# Editing a minibinder against an RNF180-like E3 ligase

This site asks a binder to satisfy charged groups while covering the nonpolar surface beside them: acidic loop residues lie near a tryptophan, a phenylalanine and a valine. The target is the E3 ubiquitin-protein ligase RNF180-like from Proctotrupomorpha, possibly a single domain of it.

Target sequence: MPAKITEIKCKRCRNLLFTEEVSPSLTAHGQVIGAGARNTKCNSDVQEDCLYLAEDNMPDWIHEVVDRENWIRGKLYCPLCHARIGSFDFVSPKKCNCGEYVPPPIRITYSKVDTPHR

Starting binder, 89 residues: NFERRYGMENLTPKELRKFEIHAKRYREHKQYVEAMEKFFRENPGEVSEEDRAYLENVKESKPAFKKQMKREWEAMGIDFEKFFRENLE

All structures and binding outcomes here are predicted in silico rather than measured. The binder meets the target through helices 2 and 3. Each variant is made from, and compared with, the best design so far, called the parent sequence. Target residues are labelled as such, and all others belong to the binder.

## p.Arg25Glu

The p.Arg25Glu edit gives a large predicted loss. In helix 2, Arg25 forms a salt bridge with target Glu55 and lies against target Trp71, Phe90 and Pro105. Glutamate probably replaces attraction with repulsion and covers less aromatic surface. The variant cannot be placed reliably on the target, so its contacts are unknown.

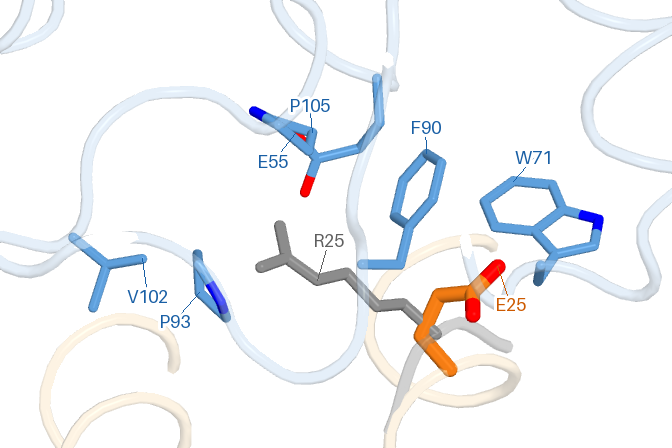
The p.Arg25Glu edit overlaid on the parent pose near target Glu55, Trp71 and Phe90, with the old side chain gray, the new one orange and target residues blue. In every panel, a dashed line is a polar contact in that particular model; some don't hold up in repeat predictions, and the text doesn't count them.

## p.Lys18Asp/p.Lys24Ala/p.Lys67Asn

Replacing these three lysines is predicted to impair binding severely. Lys18 and Lys24 in helix 2 touch target Asp56 and Trp71 respectively, while Lys67 in helix 3 pairs with target Glu100. No dependable pose emerges. Losing positive charge near an acidic surface is a plausible cause, though no edit is isolated.

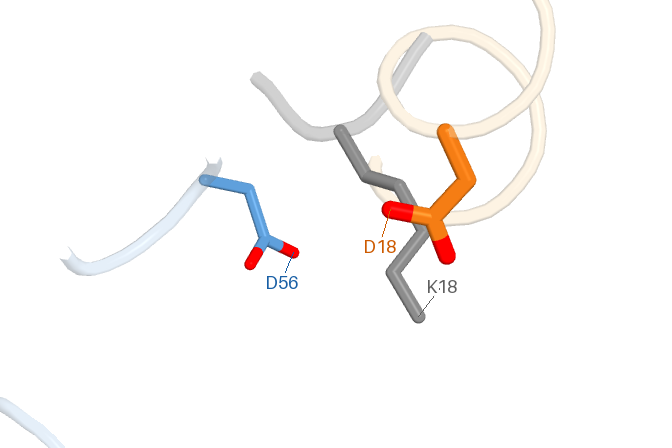
The p.Lys18Asp edit beside target Asp56.

## p.Ile21Trp

Tryptophan at position 21 underperforms badly in silico. Ile21 in helix 2 fits against target Glu55, Asp56 and Trp71. The much larger indole may not fit that space, although its placement is uncertain.

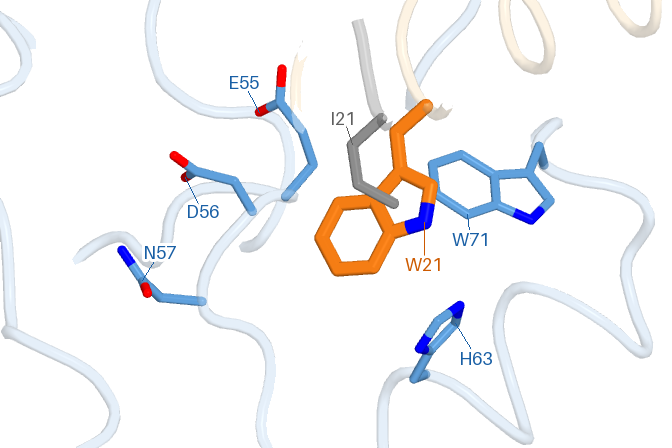
The p.Ile21Trp edit among target Glu55, Asp56, His63 and Trp71.

## p.Lys14Leu/p.Arg25Met/p.Tyr54Trp

This combination is computed to be strongly unfavorable. Lys14 in helix 2 has no stable target contact, whereas Tyr54 in helix 3 rests against target Arg73 and hydrogen bonds to it. Tryptophan lacks the tyrosine hydroxyl, and methionine cannot reproduce the Arg25 salt bridge. Either could matter, but there is no reliable complex to inspect.

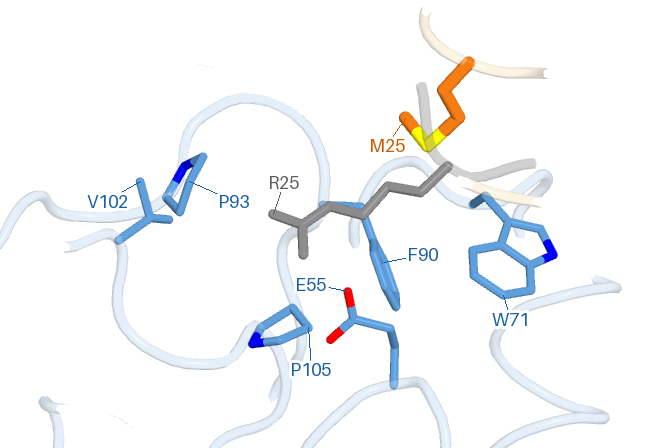
The p.Arg25Met edit overlaid on the parent pose near target Glu55, Trp71 and Phe90.

## p.Arg5Lys/p.Ile21Arg/p.His22Gln

Together, these edits produce a predicted loss. Arg5 in helix 1 makes no persistent contact, but Ile21 and its neighbor His22 both touch target Glu55. Arginine might seem suited to that acidic patch, yet the variant finds no convincing pose, perhaps because local packing is disturbed.

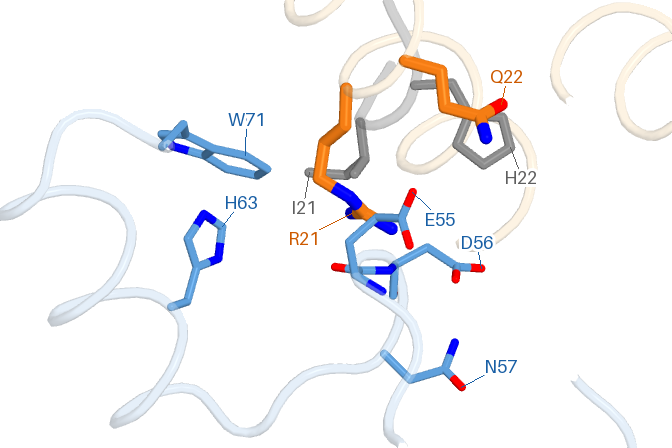
The p.Ile21Arg/p.His22Gln edits overlaid on the parent pose near target Glu55, Asp56 and Trp71.

## p.His22Gln

On its own, p.His22Gln underperforms in silico. The histidine ring lies against target Glu55, and a flexible amide may replace it poorly in this parent sequence; the new contacts are unresolved. This edit could account for some of the preceding loss.

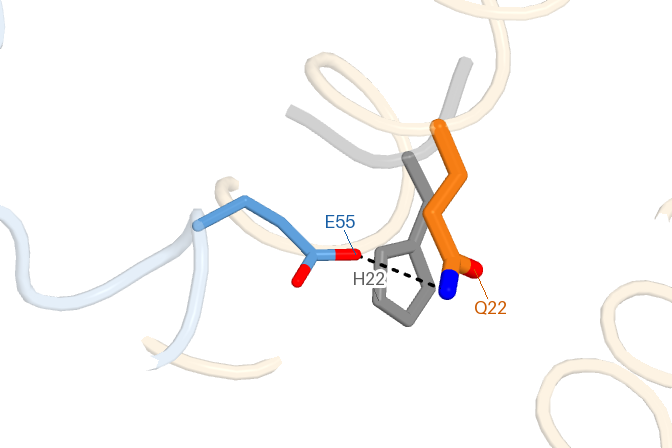
The p.His22Gln edit beside target Glu55.

## p.Lys14Gln/p.Lys18Tyr/p.Arg71Leu

A large predicted loss follows these three edits. Lys18 touches target Asp56, and Arg71 in helix 3 hydrogen bonds to the backbone of target Glu100, which a leucine side chain cannot do. Removing three positive charges may also contribute, but the binding mode is uncertain.

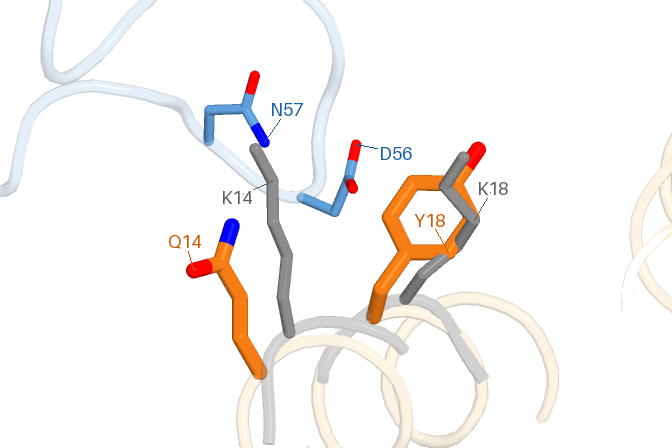
The p.Lys14Gln/p.Lys18Tyr edits overlaid on the parent pose near target Asp56 and Asn57.

## p.Val58Phe

Phenylalanine at position 58 is predicted to impair binding greatly. Val58 in helix 3 makes a nonpolar contact with target Val91. The variant has no trustworthy pose, but since both side chains are hydrophobic, crowding is the likely problem.

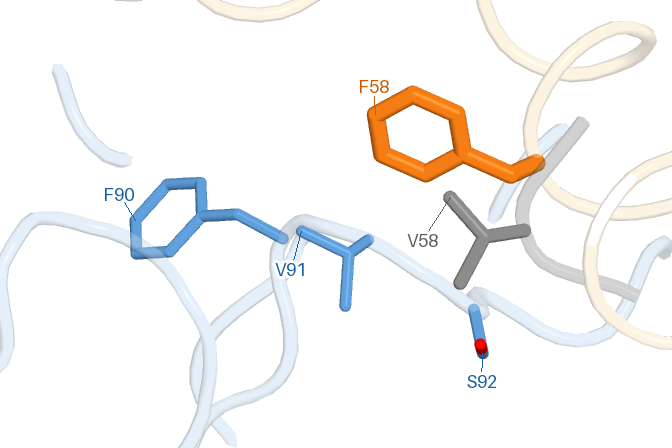
The p.Val58Phe edit near target Phe90, Val91 and Ser92.

## p.Glu28Asp/p.Val58Arg/p.Arg71Phe

This variant underperforms by a wide margin in silico. Glu28 in helix 2 lies against target Trp71, and aspartate has less reach. Arg58 would bring bulk and charge toward target Val91, while Phe71 cannot keep the hydrogen bond to target Glu100. Without a settled pose, each remains a possible cause.

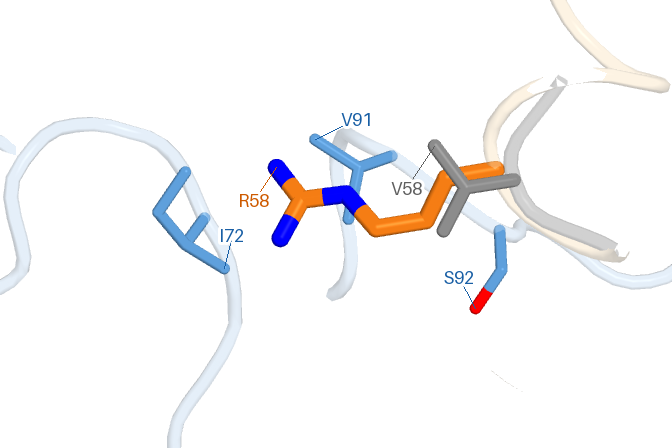
The p.Val58Arg edit overlaid on the parent pose near target Ile72, Val91 and Ser92.

## p.Lys14Arg/p.Tyr54Phe/p.Gln68Met

These edits are computed to be unfavorable. Lys14 has no lasting partner, and Gln68 in helix 3 only grazes target Val102. That makes the lost Tyr54 hydroxyl near target Arg73 a reasonable suspect, though the edit is not isolated and the new geometry is unclear.

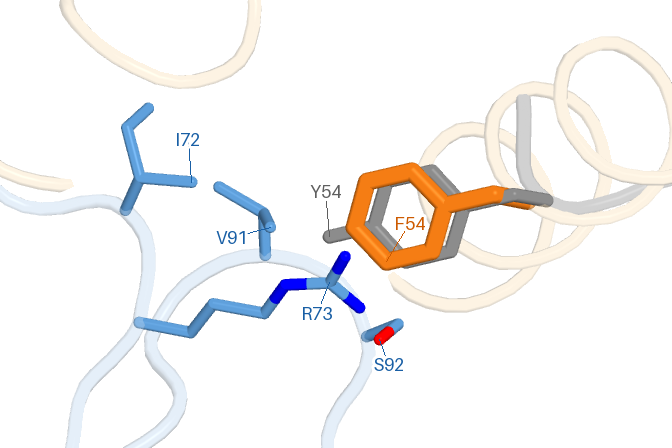
The p.Tyr54Phe edit overlaid on the parent pose near target Ile72, Arg73 and Val91.

## p.Arg25Pro

Proline at position 25 brings a large predicted loss. It cannot form the salt bridge with target Glu55 and, lacking a backbone amide hydrogen, probably distorts helix 2 as well. No credible complex results.

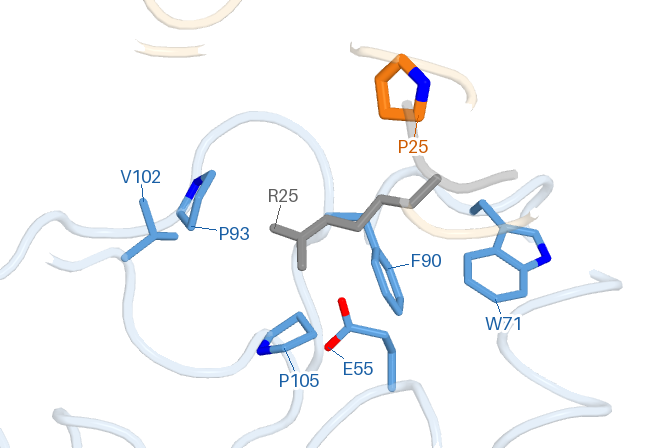
The p.Arg25Pro edit overlaid on the parent pose near target Glu55, Trp71 and Phe90.

## p.Arg17His/p.Val58Leu/p.Gln68Ser

This set is predicted to impair binding sharply. Arg17 in helix 2 hydrogen bonds to the backbone of target Asp56, which histidine may not reach. Leucine could crowd target Val91, while Gln68 has little contact to lose. The pose is too uncertain to separate these effects.

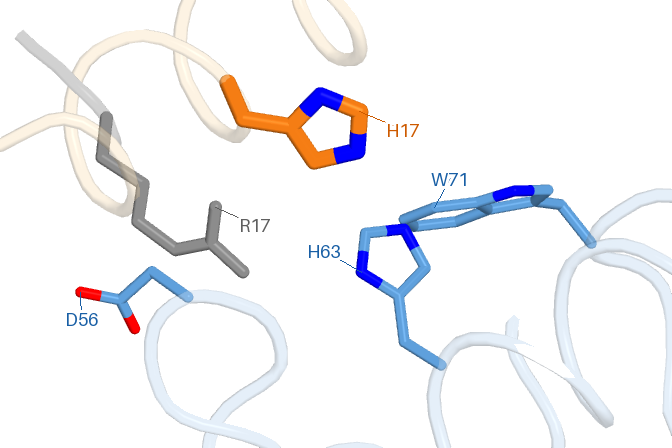
The p.Arg17His edit overlaid on the parent pose near target Asp56, His63 and Trp71.

## p.His22Leu

The p.His22Leu edit is computed to be unfavorable. Leucine offers no polar group to target Glu55, though the loss with glutamine suggests that histidine's shape also matters here. The new contacts cannot be assigned, and the starting design remains the parent sequence.

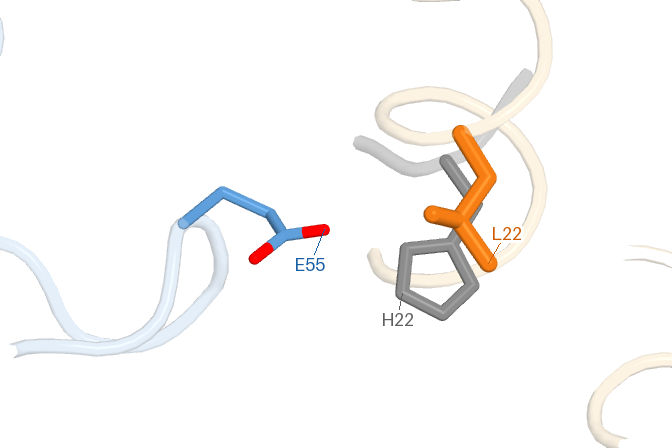
The p.His22Leu edit beside target Glu55.

## p.Ser61Gly

Glycine at position 61 brings a large predicted gain. Ser61 in helix 3 hydrogen bonds to the backbone of target Val91 and rests against target Pro93, whereas glycine only brushes both. These contacts do not explain the gain. Removing the side chain may let the helix settle better against the target loop. The edit is carried forward.

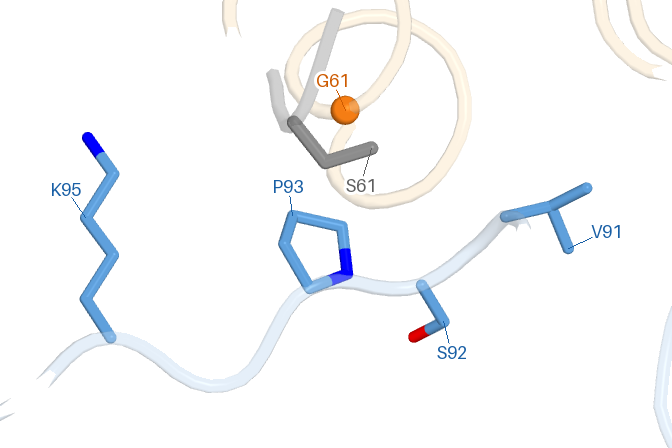
The p.Ser61Gly edit near target Val91, Ser92 and Pro93.

## p.His22Gln/p.Glu28Lys/p.Pro63Glu

This variant outperforms the parent sequence in silico. Gln22 keeps contact with target Glu55 and adds a hydrogen bond to it. Lys28 still lies along target Trp71 and now hydrogen bonds to target Asn70. Position 63 in helix 3 has no stable contact before or after, though replacing proline may steady the helix.

Elsewhere, Lys24 gains a salt bridge with target Asp67, Ala64 meets target Tyr101, and Arg25 trades packing against target Pro105 for target Glu55. No single edit can take the credit. Gln22, earlier unfavorable alone, may suit the new background or be offset by its companions. All three edits are carried forward.

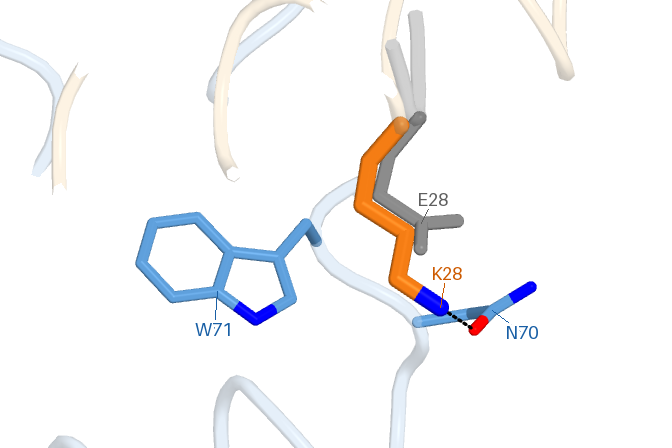
The p.Glu28Lys edit beside target Asn70 and Trp71.

## p.His29Met

Methionine at position 29 is computed to be strongly unfavorable. In helix 2, both histidine and methionine touch target Val91, so the local contact explains little. However, Gln22 loses its contacts with target Glu55, and Arg25 shifts its packing from that residue to target Pro105. New contacts from Ala64 to target Lys95 and from Arg71 to target Glu100 apparently do not compensate. His29 may help orient the helix, and it is retained.

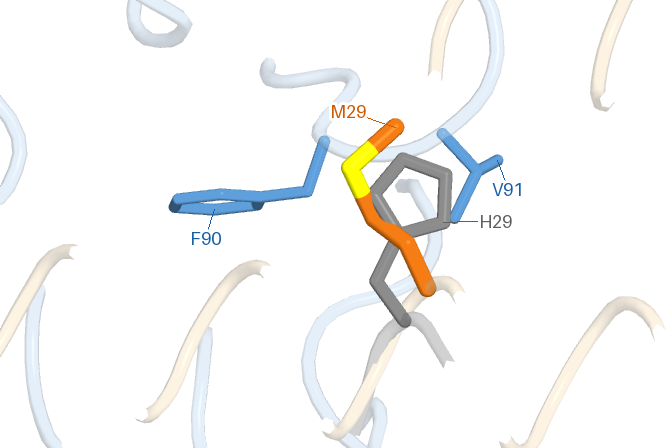
The p.His29Met edit near target Phe90 and Val91.

## p.Ile21Arg/p.Gln22His/p.Lys28Gly

These edits give a predicted loss. Arg21 keeps contact with target Trp71, reaches target His63 and hydrogen bonds to the backbone of target Glu55. But His22 and Gly28 scarcely meet the target, giving up the hydrogen bonds to target Glu55 and Asn70 and some cover of target Trp71.

Lys18 also leaves target Asp56, and Arg25 loses its hydrogen bond to the backbone of target Phe90. These losses seem to outweigh the additions, which include hydrogen bonds from Tyr54 and Asn57 to target Ser92. The parent sequence is unchanged.

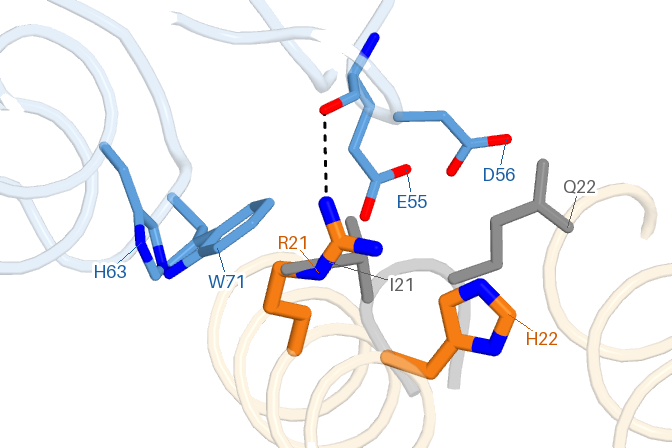
The p.Ile21Arg/p.Gln22His edits near target Glu55, His63 and Trp71.

## p.Arg25Lys/p.Lys28Glu/p.Asn57Ala

This combination underperforms heavily in silico. Lysine keeps the charge of Arg25 but lacks its branched guanidinium group, so it may be unable to engage target Glu55 and Phe90 together. Glu28 probably forfeits the bond to target Asn70, while Asn57 in helix 3 only skims target Val91, Ser92 and Pro93. With no reliable pose, the individual effects remain unknown.

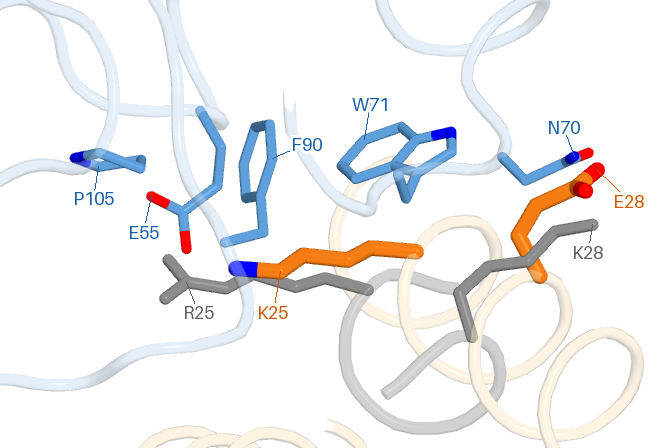
The p.Arg25Lys/p.Lys28Glu edits near target Glu55, Asn70, Trp71 and Phe90.

## What this target wants from a binder

The best design carries p.His22Gln/p.Glu28Lys/p.Ser61Gly/p.Pro63Glu. It shows a large predicted gain over the start, and its interface is modelled with confidence.

Final sequence: NFERRYGMENLTPKELRKFEIQAKRYRKHKQYVEAMEKFFRENPGEVSEEDRAYLENVKEGKEAFKKQMKREWEAMGIDFEKFFRENLE

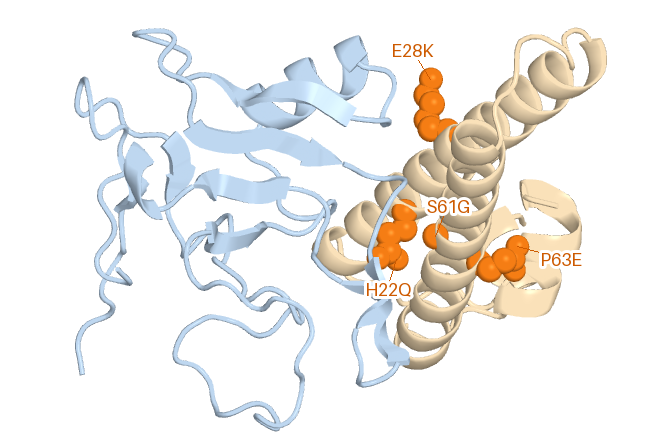
The final complex, with the target pale blue, the binder pale orange and side chains that differ from the start as orange spheres.

On helix 2, the predictions favor arginine at 25, where it pairs with target Glu55, covers target Trp71 and bonds to the backbone of target Phe90. Ile21, Lys24 and Lys28 also surround that tryptophan, with the lysines reaching target Asp67 and Asn70. Position 22 suits a polar partner for target Glu55, histidine or glutamine depending on context, and position 29 prefers histidine to methionine.

On helix 3, they favor Tyr54 against target Arg73, a compact valine at 58 against target Val91, and glycine at 61, the only edit with an isolated predicted gain. Tyr32 from helix 2 adds cover over target Ile72 and Val91, while Glu60 and Ala64 meet target Tyr101, though these positions are untested.

The predictions argue against replacing Arg25 or putting large aromatics at 21 or 58. Less directly, since the evidence comes from combined edits, they also discourage removing the Tyr54 hydroxyl or stripping positive charge from the binding face.